The target was the HNH endonuclease 5 domain-containing protein from Eubacteriales.

Target sequence: MARQEHTGICHICGEYKKLTYEHIPPEAAFNSQRRKMSTVKELMENKKDNRAPWDIEGLKYKQFQQGTGFFTLCGECNSFTGAKYGVTYSDFIKAIGAEILKIPKEKRKQGLSFHVEQINLLAFFKQVISMFCSLNTEQFGISFKDFLLNESSTNFDTSIYKVCMYLHAGRVDRLVPFQTQLNIKTGNMEFCSEISTFPVGFIFYDISHNRTTSFCGSDITSFSQCDYSSLYNLDIQIPFLECNTPFGLDFRTF

Starting minibinder sequence: MKYKLEMKLNDDGTGGSSVIDRDENKSVLISVEKRSDGRYDLRIDLEFVDDDGEPQFETATMVGDLDEIKEVLKFFMKLDFPDLEFTLHN

Here is the predicted structure of the unmutated complex.
Amino acid sequence: MARQEHTGICHICGEYKKLTYEHIPPEAAFNSQRRKMSTVKELMENKKDNRAPWDIEGLKYKQFQQGTGFFTLCGECNSFTGAKYGVTYSDFIKAIGAEILKIPKEKRKQGLSFHVEQINLLAFFKQVISMFCSLNTEQFGISFKDFLLNESSTNFDTSIYKVCMYLHAGRVDRLVPFQTQLNIKTGNMEFCSEISTFPVGFIFYDISHNRTTSFCGSDITSFSQCDYSSLYNLDIQIPFLECNTPFGLDFRTF
Amino acid sequence: MKYKLEMKLNDDGTGGSSVIDRDENKSVLISVEKRSDGRYDLRIDLEFVDDDGEPQFETATMVGDLDEIKEVLKFFMKLDFPDLEFTLHN
């Protein structure tokens, strides 16, 4: 009799526990795209000087579906973050999505300005961080245990971390664990992670060793220092891809 | 000008890197994940603007052992970015 039970180290509390399946973000549609998989051997034995890696004409391949969920958080941590932070995140993201859907594609050249009354900025930010903890390694996630499991904590190192937010109207989802991004024109290297699902993208930068000022999106790092007991009136401009995702394409063409 | 980009896998066999050329509107994202059978899944996401000025997204997915993954990455990254030396480490 096969049992499907996932146990491991929770990416927030660090305890060895039963892990829950979690979509990132929680309300993302979990629709896999059908993709074609070949073997490296098949590709290399049939390569041509100009053959792009997605060019599988004449190659053997299999189709598969790609999902966006993970078994990384225990039930207690998932419930805690959902109860404390989830509604605030969901309400703001839904409002953003509604505004994007009202605007014709041709009018989405720069970004949108939002006025939001009575928002818990720290709760919003903590939901974002919890998603990055779930996406990344247990060692990374556990480093935010105090910040996430104590709702009043502002123990977030703004001297080495930046979190930026941007808008997109597309259906291309990206869940990118920490990786090194090279700008081939400048030689700048940035260590970052990205969570991008309609209507927003977030980029989490570790700038401890990279001192670039070329960040994509609106810098929301200061939300980490807000008071959990306070509600704020927020005026914020959030750009579409003109501050550019790491990948340089303009999703606004959806 | 020549650049080096080195990628090292995490202990769980995951890893990633990306390269951006904003002047040519081209970027490549690399993702690696170790399978339960010990081989590796490689995903290459390419974003670019085609000759008609339209943005394009392309994804290649392939499976191989670690040496095969290293070799194909070296080949494709050089093809797309001739001034780049890309190395995947154990």
């Amino acid at each position: 009799m096969a049992r499907q039970e996932h146990t491991g180290i929770c990416h927030i509390c660090g305890e060895y526990k039963k892990l829950t399946y979690e979509h990132i973000p929680p309300e993302a549609a979990f629709n896999s795209q059908r993709r074609k998989m070949s073997t490296v051997k098949e590709l290399m034995e049939n390569k041509k000087d100009n053959r792009a890696p997605w060019d599988i004409e004449g190659l053997k391949y299999k189709q598969f579906q790609q999902g966006t969920g993970f078994f990384t958080l225990c039930g207690e941590c998932n419930s805690f973050t959902g109860a404390k932070y989830g509604v605030t995140y969901s309400d703001f993201i839904k409002a953003i999505g509604a505004e994007i859907l009202k605007i014709p594609k041709e009018k989405r050249k720069q970004g949108l300005s939002f006025h939001v009354e009575q928002i818990n900025l720290l709760a919003f930010f903590k939901q974002v961080i919890s998603m990055f903890c779930s996406l990344n390694t247990e060692q990374f996630g556990i480093s935010f245990k105090d910040f996430l499991l104590n709702e009043s904590s502002t123990n977030f190192d703004t001297s080495i971390y930046k979190v930026c937010m941007y808008l997109h109207a597309g259906r291309v989802d990206r869940l990118v664990p920490f990786q090194t991004q090279l700008n081939i024109k400048t030689g700048n290297m940035e260590f970052c992670s990205e969570i991008s699902t309609f209507p927003v993208g977030f980029i989490f930068y570790d700038i401890s060793h990279n001192r670039t000022t070329s960040f994509c999106g609106s810098d929301i790092t200061s939300f980490s220092q807000c008071d959990y007991s306070s509600l704020y009136n927020l005026d914020i401009q959030i750009p579409f891809l003109e501050c550019n995702t790491p990948f340089g394409l303009d999703f606004r063409t959806f | 000008m020549k650049y080096k980009l080195e990628m090292k896998l995490n202990d769980d066999g995951t890893g990633g890197s990306s390269v951006i050329d904003r002047d040519e509107n081209k970027s490549v994202l690399i993702s690696v994940e170790k399978r339960s059978d010990g081989r590796y899944d490689l995903r290459i996401d390419l974003e670019f603007v085609d000759d008609d000025g339209e943005p394009q997204f392309e994804t290649a997915t392939m499976v191989g052992d670690l040496d095969e993954i290293k070799e194909v990455l070296k080949f494709f990254m050089k093809l797309d970015f001739p001034d780049l030396e890309f190395t995947l480490h154990n």

All structures and binding effects described here were computed, not measured.

In the first trial, the binder replacement p.Asp21Ala impaired predicted binding. Asp21, in strand 2, had rested against target Ile184 and formed a salt bridge with target Lys185. With alanine, the binder could not be placed reliably on the target. Loss of the charge pair was a plausible cause, and the starting design remained the parent sequence, the best so far and the basis for the next trial.

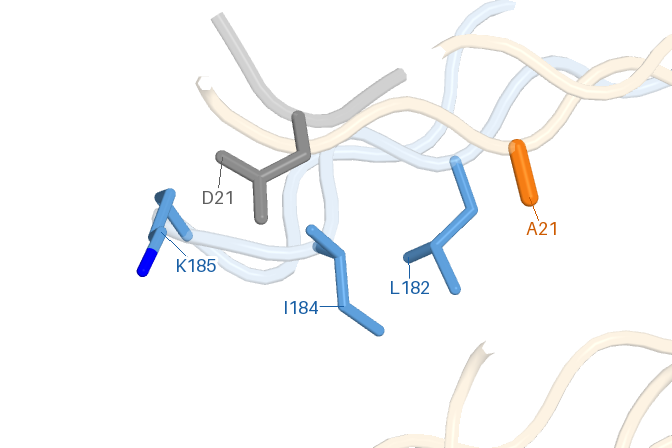
Binder p.Asp21Ala laid onto the parent pose, with the old side chain gray, the new one orange, and target Leu182, Ile184 and Lys185 blue. These views use one predicted model apiece and draw its polar contacts as dashes; the discussion ignores those that don't recur across predictions.

With p.Gly16Thr, computed binding improved relative to the parent sequence. Gly16, also in strand 2, had only grazed target Gln179 and Thr180, whereas threonine packed against that glutamine. Threonine generally suits β-strands, so both packing and backbone preference may have helped. The replacement was carried forward.

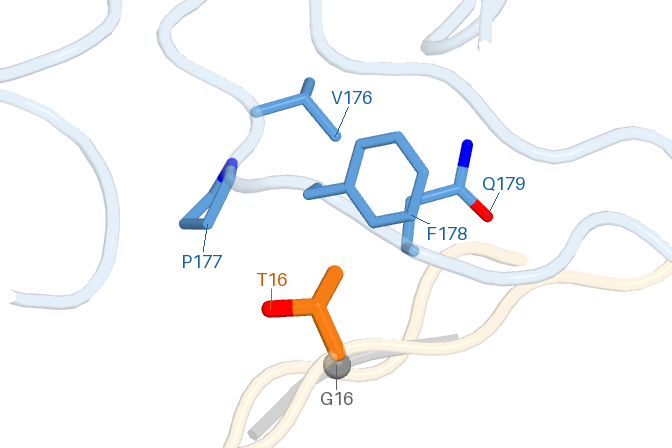
Binder p.Gly16Thr with target Val176, Pro177, Phe178 and Gln179.

The replacement p.Lys26Arg registered as roughly neutral for predicted affinity. Neither residue made a lasting target contact from this strand 3 position, and the positive charge was conserved. Elsewhere, binder Phe81 gained contact with target Ile184, while binder Glu47 lost its salt bridge to target Arg174. The parent sequence was retained.

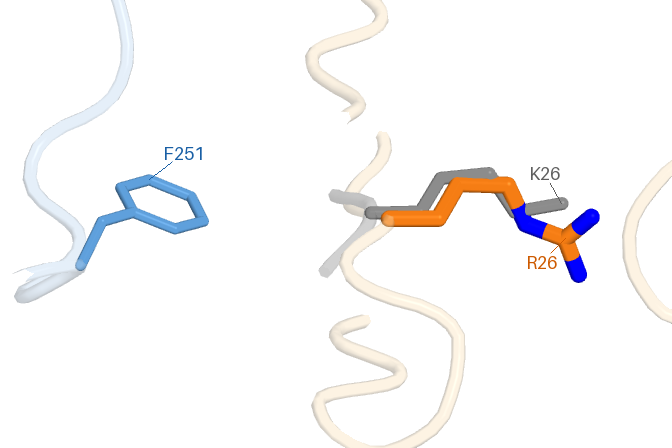
Binder p.Lys26Arg with target Phe251.

The variant combining p.Arg22Glu and p.Glu58Leu was predicted to bind better and became the parent sequence. In the loop after strand 2, Arg22 had scarcely reached target Asn183 and Leu249. Glutamate hydrogen-bonded to target Asn183 and lay against target Lys185, whose positive charge should favor an acidic neighbor. In strand 5, Glu58 had touched target Trp54, whereas leucine met target Lys36 and Leu59, both of which offer aliphatic surface.

The binder also shifted: its Lys26 reached target Trp54, and its Ile44 left target Pro53. Because the replacements came together, neither could be credited alone.

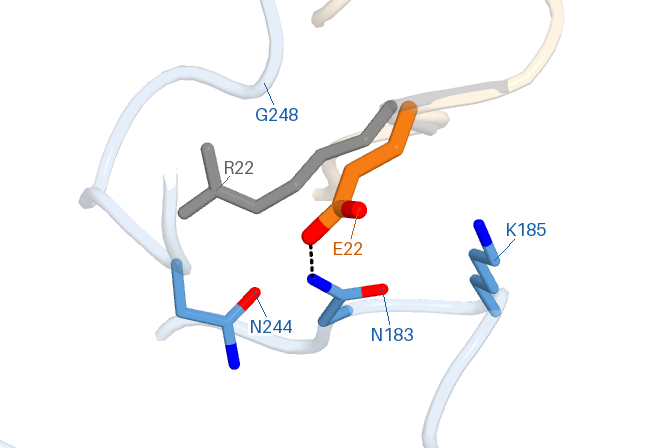
Binder p.Arg22Glu with target Asn183, Lys185, Asn244 and Gly248, the old binder laid onto the new pose.

The effect of p.Lys26Ile was a large reduction in modelled target engagement. Lys26 now lay against target Trp54, but isoleucine kept no steady contact, and the binder adopted a different pose. A long, flexible, cationic side chain can lie along an aromatic ring in a way that a short, branched one may not. This reading was compatible with the tolerance of arginine, although that trial preceded the tryptophan contact. Lysine was kept.

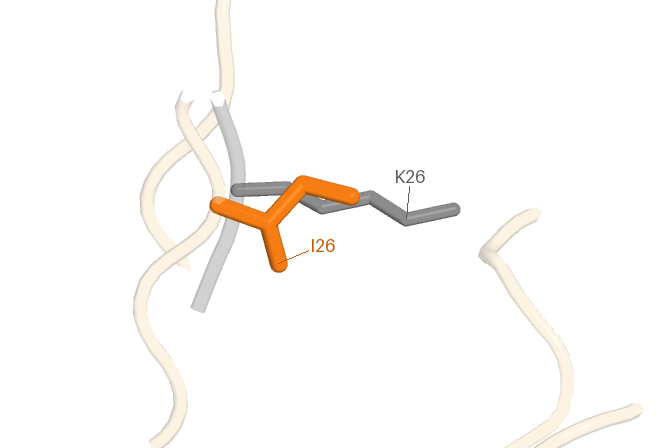
Binder p.Lys26Ile, the old binder laid onto the new pose, with no target residue near enough to draw.

For p.Phe48Trp, the model indicated essentially unaltered binding. From strand 4, both aromatic side chains packed against target Trp54 and Ile56. The larger ring found no additional partner, and new contacts from binder helix 1 to target Lys47 and Pro53 brought no evident benefit. The parent sequence stood.

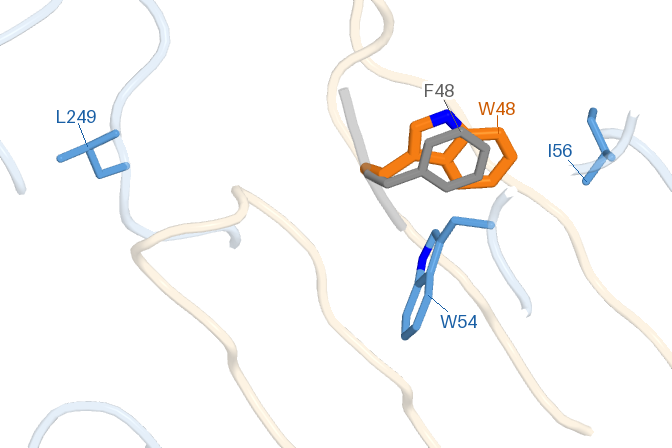
Binder p.Phe48Trp with target Trp54, Ile56 and Leu249.

With p.Phe48Val, predicted binding stayed about level with the parent sequence. Valine, though much smaller, still reached target Trp54 and Ile56. Together, the trials at position 48 suggested that this nonpolar patch accepted hydrophobic side chains of quite different sizes and did not require a ring. Phe48 remained.

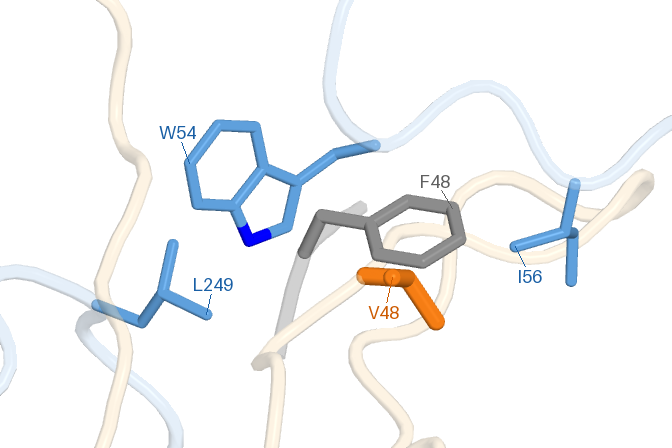
Binder p.Phe48Val with target Trp54, Ile56 and Leu249.

The pair p.Ser18Leu and p.Glu47Tyr registered a large predicted loss of affinity. Ser18, in strand 2, had hydrogen-bonded to target Gln179 and Gln181 and paired its backbone with target Thr180 and Leu182. Leucine held none of these contacts, and nearby binder Ile20 lost its backbone bond to target Leu182. In strand 4, Glu47 had formed a salt bridge with target Arg174. Tyrosine instead lay against target Thr245, Pro246 and Phe247 in a shifted pose, its backbone bonding to target Trp54.

Disrupted strand pairing, the missing charge or both could have been responsible. Neither replacement was kept.

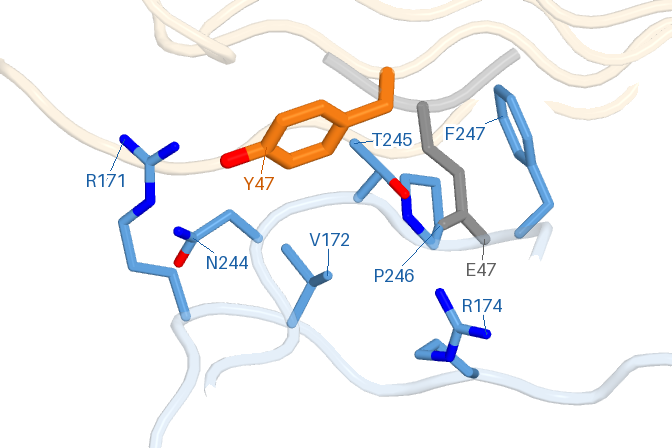
Binder p.Glu47Tyr with target residues including Arg174, Thr245, Pro246 and Phe247.

The p.Asn25Leu variant was expected to bind far worse and was dropped. Asn25, in strand 3, had touched target Leu249, which might have seemed a good partner for another leucine. Yet the variant gave no dependable pose, leaving no new contacts to explain the result.

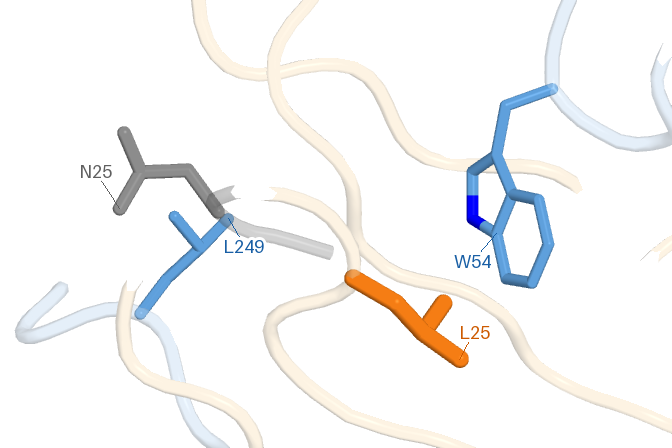
Binder p.Asn25Leu laid onto the parent pose, with target Trp54 and Leu249.

The effect of p.Phe76Leu was to reduce computed engagement relative to the parent sequence. From helix 1, Phe76 had covered Leu43 and Met44 on a target helix. Leucine kept only the methionine contact, and the binder sat differently. Hydrophobicity alone seemed insufficient here, perhaps because spanning these residues required the breadth of the ring. Phenylalanine was retained.

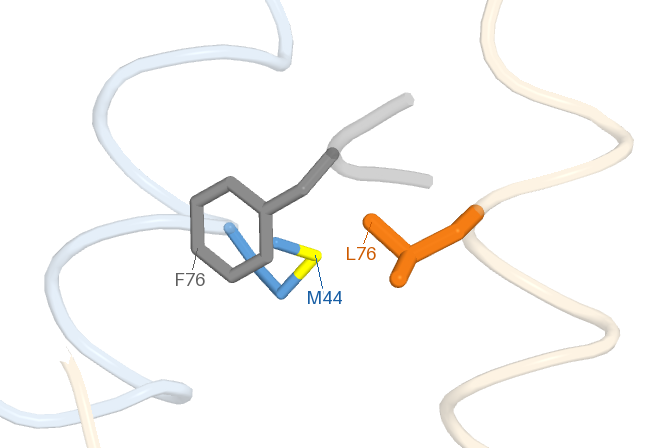
Binder p.Phe76Leu with target Met44, the old binder laid onto the new pose.

For p.Asn25Val, the model indicated severely impaired binding. Where asparagine had rested against target Leu249, valine, like leucine, yielded no reliable complex. The similar results for differently shaped nonpolar residues suggested that asparagine's polarity or backbone preferences mattered, possibly in shaping the adjacent loop. The parent sequence was unchanged.

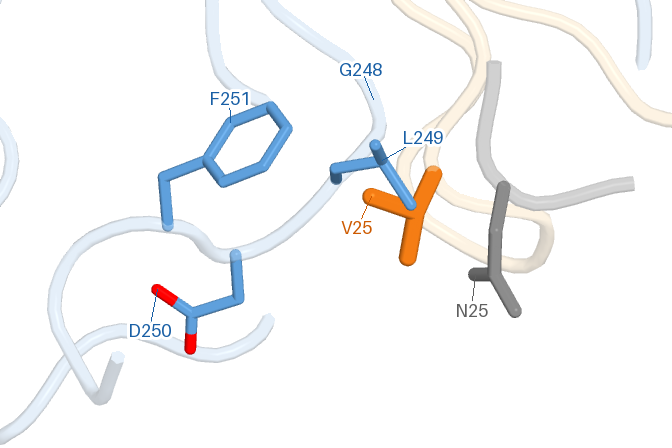
Binder p.Asn25Val laid onto the parent pose, with target Gly248, Leu249, Asp250 and Phe251.

With p.Thr16Gly, predicted binding improved over the parent sequence. Threonine's packing against target Gln179 gave way to a backbone hydrogen bond between glycine and target Thr180, while binder Leu29 took up contact with the glutamine. This reversal of an earlier favorable replacement was carried forward. The pose had shifted in the meantime, with the replacements at positions 22 and 58, and glycine may now have allowed closer strand pairing. A residue's value thus appeared to depend on the surrounding sequence.

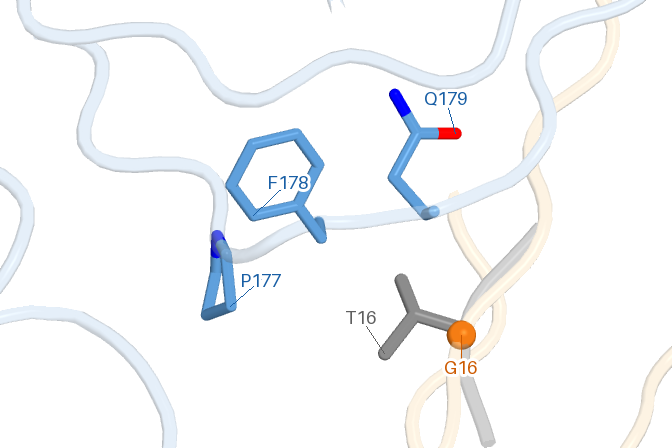
Binder p.Thr16Gly with target Pro177, Phe178 and Gln179.

The replacement p.Glu22Pro registered a steep fall in expected affinity. Glutamate's contacts with target Asn183 and Lys185 disappeared, and proline made no stable ones of its own. Binder Asp23 also lost its salt bridge to target Lys185, and binder Gly16 its bond to target Thr180. Since arginine had been tolerated here with little contact, proline's constrained backbone probably added to the damage by distorting the loop. Glu22 was kept.

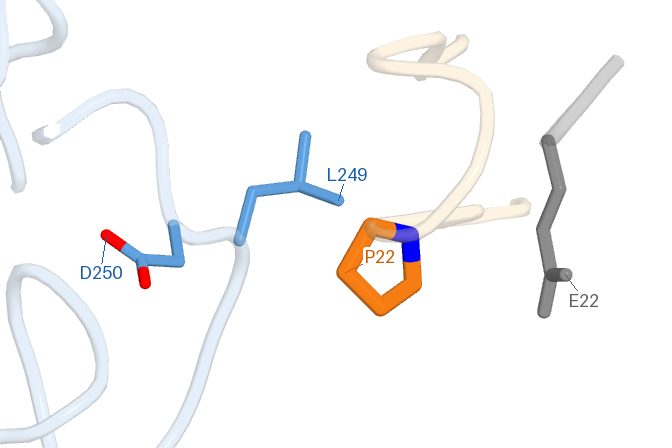
Binder p.Glu22Pro with target Leu249 and Asp250.

The p.Leu84Val variant was predicted to bind better and was adopted. In strand 6, Leu84 had only brushed target Leu182, whereas the smaller valine packed against it. Binder Ile20 also regained contact with target Pro246, while binder Ala60 left target Thr39. Valine's preference for β-strands may have seated this segment more favorably.

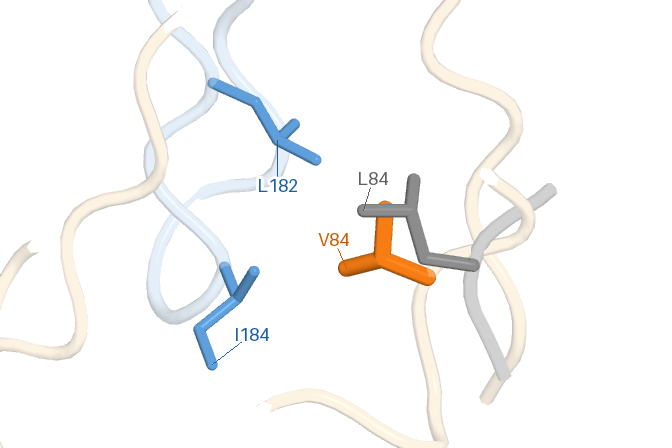
Binder p.Leu84Val with target Leu182 and Ile184.

That variant was the best of the series, differing from the start by p.Arg22Glu, p.Glu58Leu and p.Leu84Val. Its predicted binding ranked far above that of the starting design, and its interface was modelled with confidence.

Final sequence: MKYKLEMKLNDDGTGGSSVIDEDENKSVLISVEKRSDGRYDLRIDLEFVDDDGEPQFLTATMVGDLDEIKEVLKFFMKLDFPDVEFTLHN

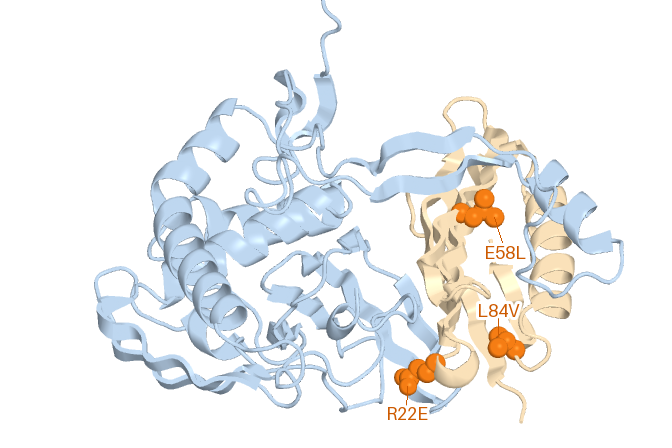
The final complex, with the target pale blue, the binder pale orange, and side chains that differ from the start as orange spheres.

Overall, the predictions favored a binder that paired its backbone with the target's strands. Binder Gly16, Ser18 and Ile20 ran along target Thr180, Leu182 and Ile184, while binder Phe57, Thr59 and Thr61 ran along target Lys36, Ser38 and Val40. Acidic residues at binder positions 21 to 23 suited the region around target Lys185, and binder Asp45, Glu47 and Asp80 formed salt bridges with target Arg35, Arg174 and Lys47, respectively.

For packing, the predictions favored an aromatic ring at binder position 76 against target Leu43 and Met44, valine at 84 against target Leu182, and a long cationic side chain at 26 beside target Trp54. Position 48 accepted small or large hydrophobic residues, while leucine at 58 was supported only together with glutamate at 22. The predictions argued against alanine at 21, proline at 22, branched nonpolar residues at 25 or 26, leucine at 76, and the combination of leucine at 18 with tyrosine at 47.